User: The target is a TetR family transcriptional regulator from Nocardiaceae.

Target sequence: MARREEEAKDGRSYGGLSREQRVAQRQTRLIDAALELFGTQGYAATSIERLCAVANVSTRSFYEDMGSREALLIALVNRITSRAVERALESLAKTENEPLSTRVVEGFRAYLAVTCADQRSARVCYVEVVGVSPAVEEWRTEQRRLLSALLVSEAERGVERGEAKPRRFDLFGLAVIGAVNSLAQELVHSTKPDSVVTLDEICDEIAYLVHAGLVYT

Starting minibinder: MRKPSRGEEELMEKLERYIKELRRLVREAKRGAKRGETDTGYDLFKEQELSQYEMMLRFLRAQLR

Backbone model:
Amino acid sequence: MARREEEAKDGRSYGGLSREQRVAQRQTRLIDAALELFGTQGYAATSIERLCAVANVSTRSFYEDMGSREALLIALVNRITSRAVERALESLAKTENEPLSTRVVEGFRAYLAVTCADQRSARVCYVEVVGVSPAVEEWRTEQRRLLSALLVSEAERGVERGEAKPRRFDLFGLAVIGAVNSLAQELVHSTKPDSVVTLDEICDEIAYLVHAGLVYT
Amino acid sequence: MRKPSRGEEELMEKLERYIKELRRLVREAKRGAKRGETDTGYDLFKEQELSQYEMMLRFLRAQLR
């Protein structure tokens, strides 16, 4: 039986690309296609065939390199949120000498600046990912717990520095993350011309909630 | 240099546990893919989660200096 050599590259030689590198390139094209399609027409309306056509990837490669639409959705959201986490951590490092509430608020601004950088990213991160399946919901829950735990660790450092008093910061973290998600969903769903919600307005509301929650005691 | 808070310790321990398990899963996925035994696409996204958790752990450790 003849072994099929990869000829999909039409004689274009990339020379030295490993199998892993070629898989990663196809995964990136699939994730980019998912951003376009899930972020515009929505997750439920997007077929594997459509994703493959936009990504210029065979259906066979889709199943081998990605597995499912659910896996692709998680990969897309995680790519965006990983970069958002990176920016938030950079912000926390840059603001280490600022008051705790300022550090927390600027961290959320940096995070939201990434997830809400464009309408497609915001829609995928805050709307299309909701209620897809038990597996996606479990993944979402764990990601939110990790973000909440990071917020709690910063608040506890603030207690040690005398910037806040000890309290149930685990509940505070969950409440703030919940508010951020709800406000970001409102940003995505804002369709009324005379009541458009902006990212700056959302960040201002988050700042008010965080400051009141940390300072008020 | 400074001593980590209880919350920082707990988060770092959780991340260390997750990183250890993800490294195992990524290694197993790569072995299976080499032998043709598993679908490698889903497991390869564990590498992305691993990278995120490693970044968070590095940040927390750097804050102790």

Expert: Every structure and outcome here is a computational prediction, not a laboratory measurement.

User: What does F59Y do in the binder?

Expert: F59, on helix 2, rests against the target's L89 and L92. With tyrosine the modelled interface improves greatly, making this candidate the template for further changes. Y59 keeps both leucine contacts, reaches target L150 and hydrogen-bonds to R103 and E154. Its hydroxyl probably satisfies polar groups bordering a hydrophobic patch.

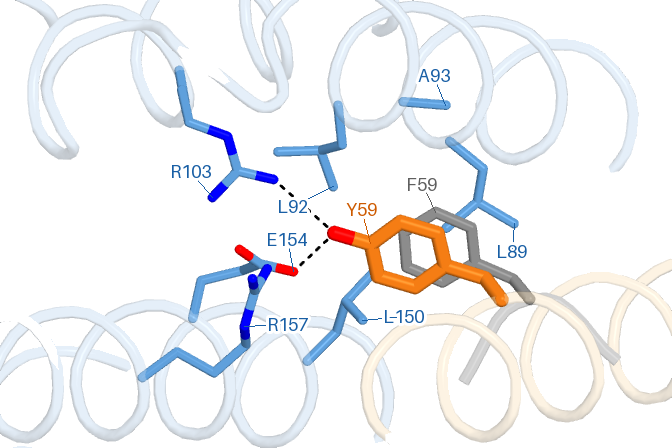
F59Y, with the old side chain in gray, the new in orange, and target residues including L89, L92, R103 and E154 in blue. Throughout, dashed lines are the polar contacts of just the one model drawn; the discussion ignores those that don't recur across predictions.

User: What about G36D?

Expert: Loop residue G36 only grazes target R19. Predicted binding is essentially unchanged, and the template stays. D36 finds no lasting partner, so its charge apparently goes unused.

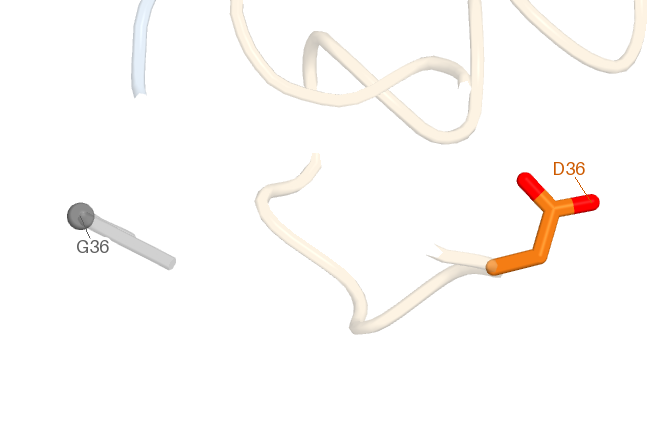
G36D, with the old binder overlaid on the new pose and no target residue near enough to draw.

User: And S5N with Y59Q?

Expert: S5 hydrogen-bonds to target E156, while Y59 links the target's leucine patch to R103 and E154. This candidate ranks far worse and is dropped. It cannot be placed reliably on the target. Losing the aromatic ring is a plausible cause, though the pair does not isolate it.

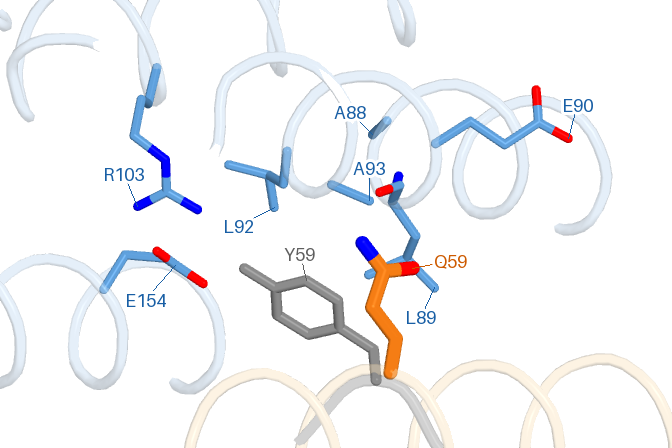
Y59Q overlaid on the earlier pose, near target L89, L92, R103 and E154.

User: How does L60S fare?

Expert: L60, on helix 2, lightly brushes target L150 and S153. Predicted affinity decreases, so leucine stays. S60 makes no stable contact, and binder R2, Y42 and L44 each lose one. Leucine may support the helix or its seating better than a small polar residue.

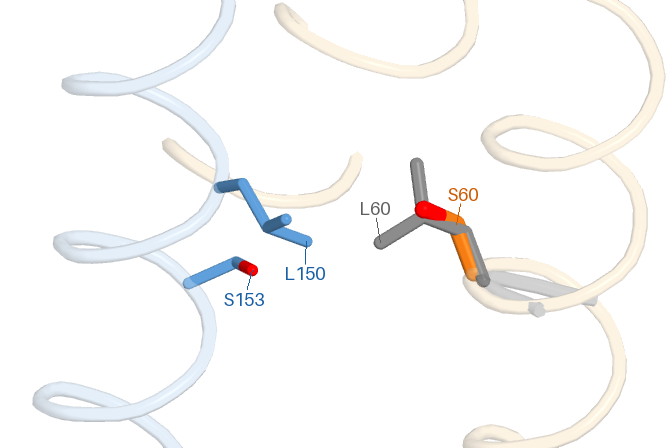
L60S beside target L150 and S153.

User: What happens with L11D and Q52V?

Expert: L11, on helix 1, lies against target A149 and L150; Q52, on helix 2, hydrogen-bonds to target N78 and touches S82 and V85. The modelled interface deteriorates sharply, and neither change is kept. D11 loses L150, and V52 loses the hydrogen bond. A charge on a hydrophobic surface is probably costly, but either change could contribute.

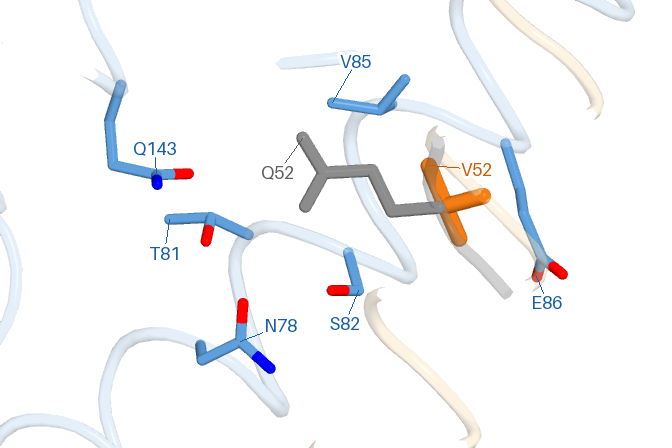
Q52V among target N78, S82 and V85.

User: What about E37K with Q63K?

Expert: E37 has no regular partner, and Q63 hydrogen-bonds to target R157. The candidate scores level with the template, which stays. K37 remains free, while K63 forms a salt bridge with target E96 but sits near R103 and R157, so attraction and repulsion may cancel.

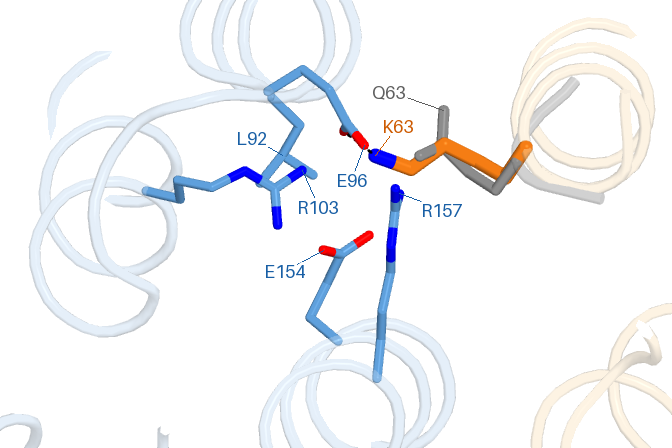
Q63K with target E96, R103 and R157.

User: And S5H with Q63Y?

Expert: S5 and Q63 hydrogen-bond to neighbouring target residues, E156 and R157. Predicted binding is greatly reduced, and the pair is discarded. No dependable pose emerges, so contacts cannot explain the result or single out either change.

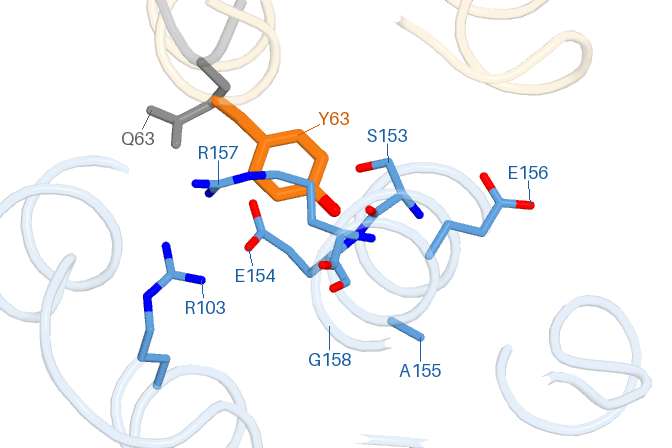
Q63Y overlaid on the earlier pose, near target R103, E154 and R157.

User: How do S5V and F45I compare?

Expert: S5 bonds to target E156, and F45, on helix 2, leans on target M66 and A75. This candidate scores above the template and replaces it. V5 lies along target E156, R157 and E160, I45 nestles against A71, I74 and A75, and binder Q48 gains a hydrogen bond to the target backbone at A75. The branched side chains may fit more snugly, though their effects cannot be separated.

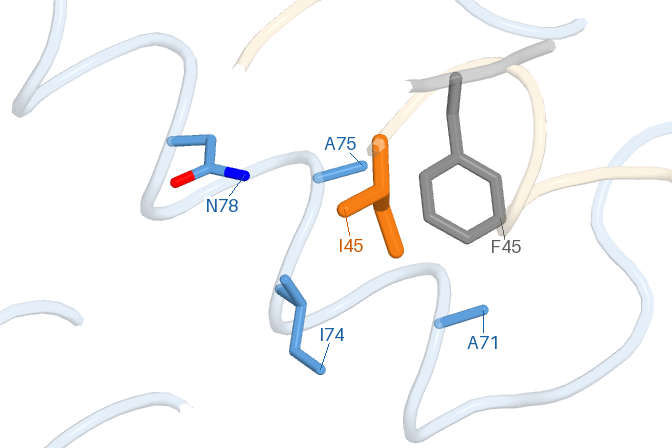
F45I near target A71, I74 and A75, with the old binder overlaid on the new pose.

User: What do D39F and Y42E do?

Expert: Loop residue D39 has no consistent contact, and Y42 touches target A71. Predicted affinity increases, and both changes enter the template. The F39 backbone hydrogen-bonds to target Q27, while E42 only skims M66 and A71. Binder residues 36 to 38 gain hydrogen bonds to target R19, suggesting that the pair helps by reseating the loop.

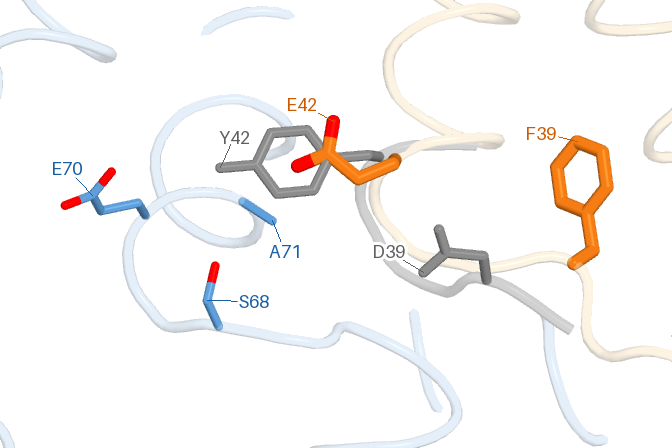
Y42E and D39F, with target S68, E70 and A71.

User: What about F39H with I45Y?

Expert: F39 bonds to target Q27 through its backbone, and I45 covers target A71, I74 and A75. The candidate ranks worse and is set aside. Both new residues keep those contacts, but among shifts elsewhere, binder T38 and Q48 lose hydrogen bonds to target R19 and N78. A bulky ring at 45 may fit less well, although H39 could also be responsible.

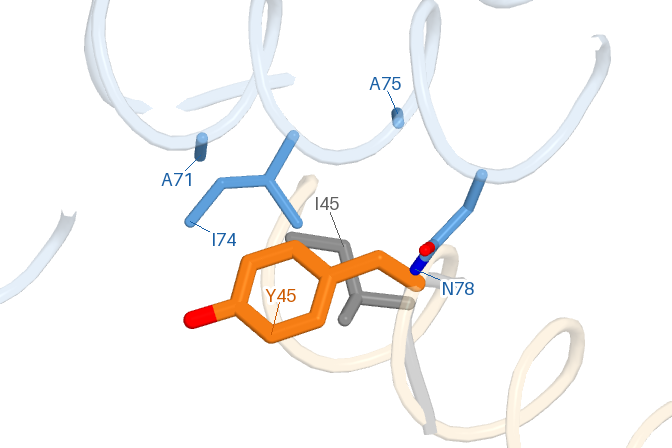
I45Y against target A71, I74 and A75.

User: And G7R with L15M?

Expert: On helix 1, the G7 backbone hydrogen-bonds to target E156, and L15 just reaches target L146. The modelled interface deteriorates, so the template stands. M15 stays marginal, while R7 loses the backbone bond and forms a salt bridge with target D170, close to R168. The lost bond and nearby positive charge may outweigh that bridge.

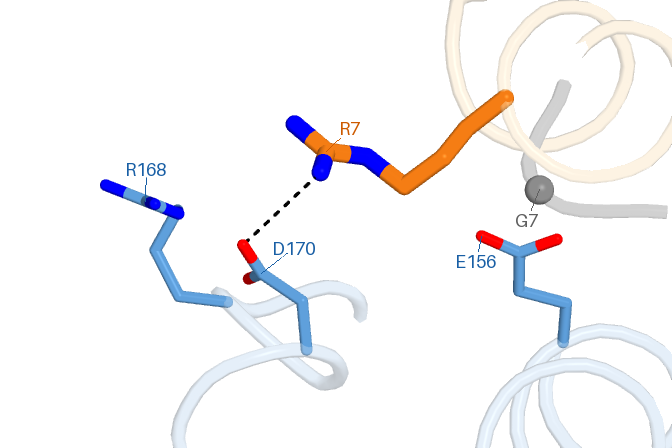
G7R near target E156, R168 and D170, with the old binder overlaid on the new pose.

User: How does M55R fare?

Expert: M55 rests on target E86. Predicted affinity holds about steady, and methionine stays. R55 adds a salt bridge to E86 and touches target L89, but an exposed ion pair may barely repay the cost of displacing water.

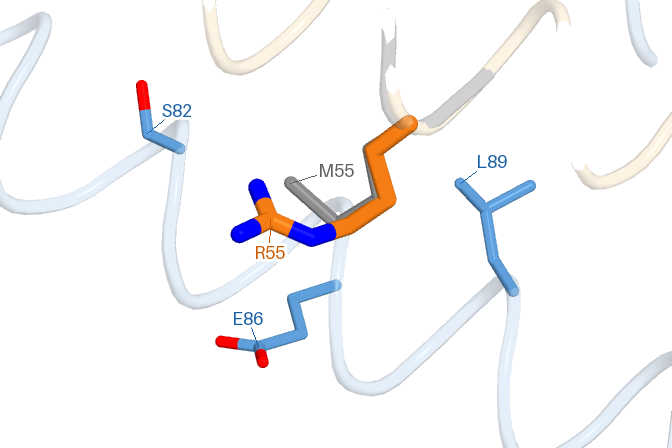
M55R beside target S82, E86 and L89.

User: What happens with Y18L and E37K?

Expert: Y18 hydrogen-bonds to target E142 and lies against L146; the E37 backbone bonds to target R19. The candidate ranks about the same, and neither change is adopted. L18 retains only a glancing contact with L146, suggesting that the tyrosine is dispensable. K37 keeps the backbone bond, which needs no particular side chain.

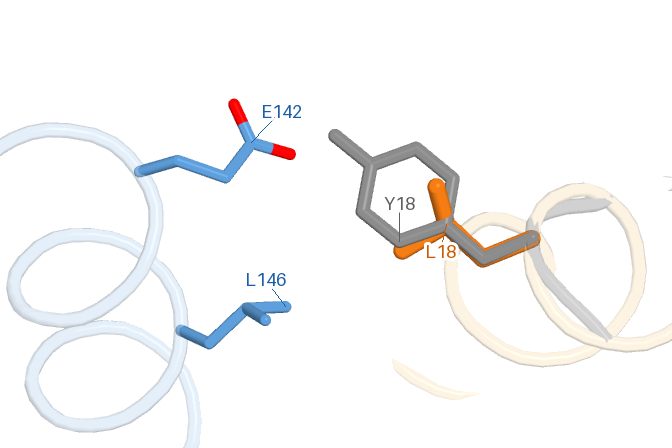
Y18L with target E142 and L146.

User: What about V5N with K20R?

Expert: V5 touches target E156, R157 and E160, while K20 has no settled contact. Predicted binding is effectively unchanged, as is the template. R20 stays free, and N5 touches E156 and bonds to the target backbone at S153. This tolerance of asparagine points to Y59Q as the likelier problem in the earlier S5N pair.

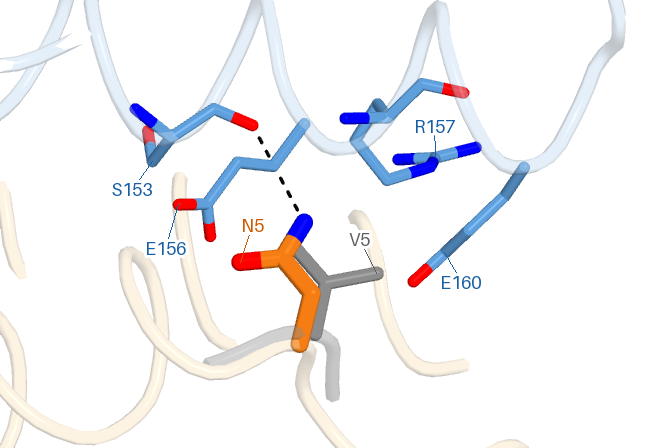
V5N among target S153, E156, R157 and E160.

User: And E8Y with K14Y?

Expert: E8 touches target S153, and K14 forms a salt bridge with target E142 while resting on L146. This candidate scores below the template and is not kept. Y8 reaches target R157 as binder R2 and V5 lose it, and Y14 trades the salt bridge for a hydrogen bond. Either disturbance could account for the decline.

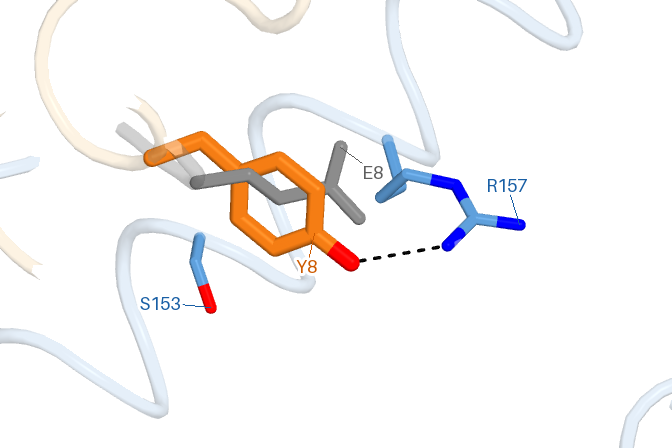
E8Y beside target S153 and R157.

User: What do L44I and Q52T do?

Expert: L44 meets target Q27, and Q52 now hydrogen-bonds to target S82 and touches V85. The modelled interface is about as good as before, so the template stays. Both replacements reproduce those contacts, probably because they preserve the chemistry.

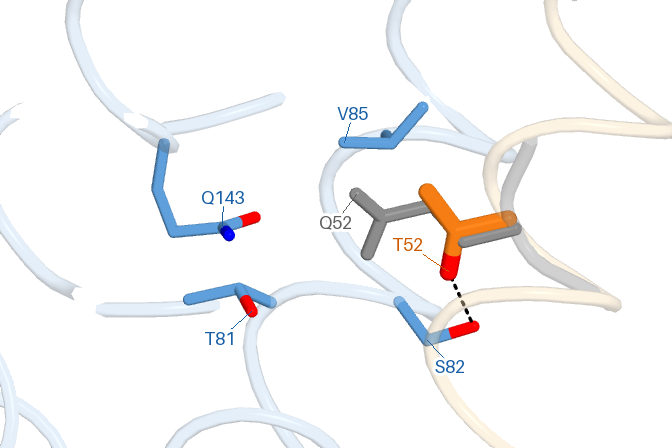
Q52T near target S82 and V85.

User: Which design ranks best overall, and what does this target want?

Expert: The best carries S5V, D39F, Y42E, F45I and F59Y, and its predicted binding is greatly improved over the start.

Its sequence: MRKPVRGEEELMEKLERYIKELRRLVREAKRGAKRGETFTGEDLIKEQELSQYEMMLRYLRAQLR

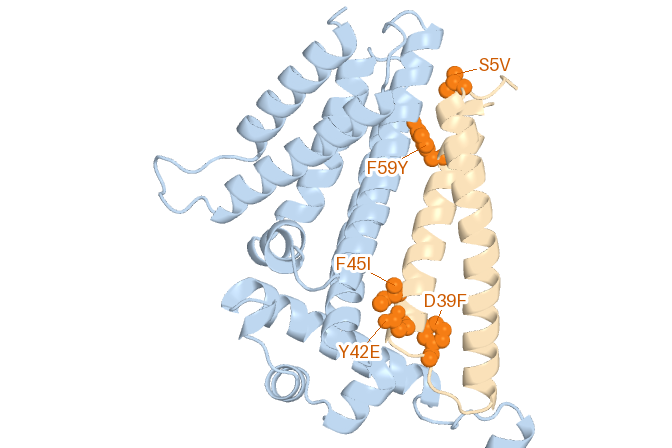
The final complex, with the target pale blue, the binder pale orange and side chains that differ from the start as orange spheres.

The predictions most clearly favor tyrosine at binder position 59, with its ring on the target's leucines and its hydroxyl at R103 and E154. Paired changes give less certain support for a hydrophobic residue at 11, a branched aliphatic one at 45, glycine at 7, and E8 alongside a lysine at 14 facing target E142. They also favor F39 with E42, where the binder's loop hydrogen-bonds to target R19 and Q27.

Binder position 5 accepts valine or asparagine, and 52 accepts glutamine or threonine, while new salt bridges from 55 or 63 bring no predicted gain. The predictions disfavor serine in place of L60 and, with the same caution about pairs, glutamine at 59, aspartate at 11, tyrosine at 45, and rings at both 5 and 63.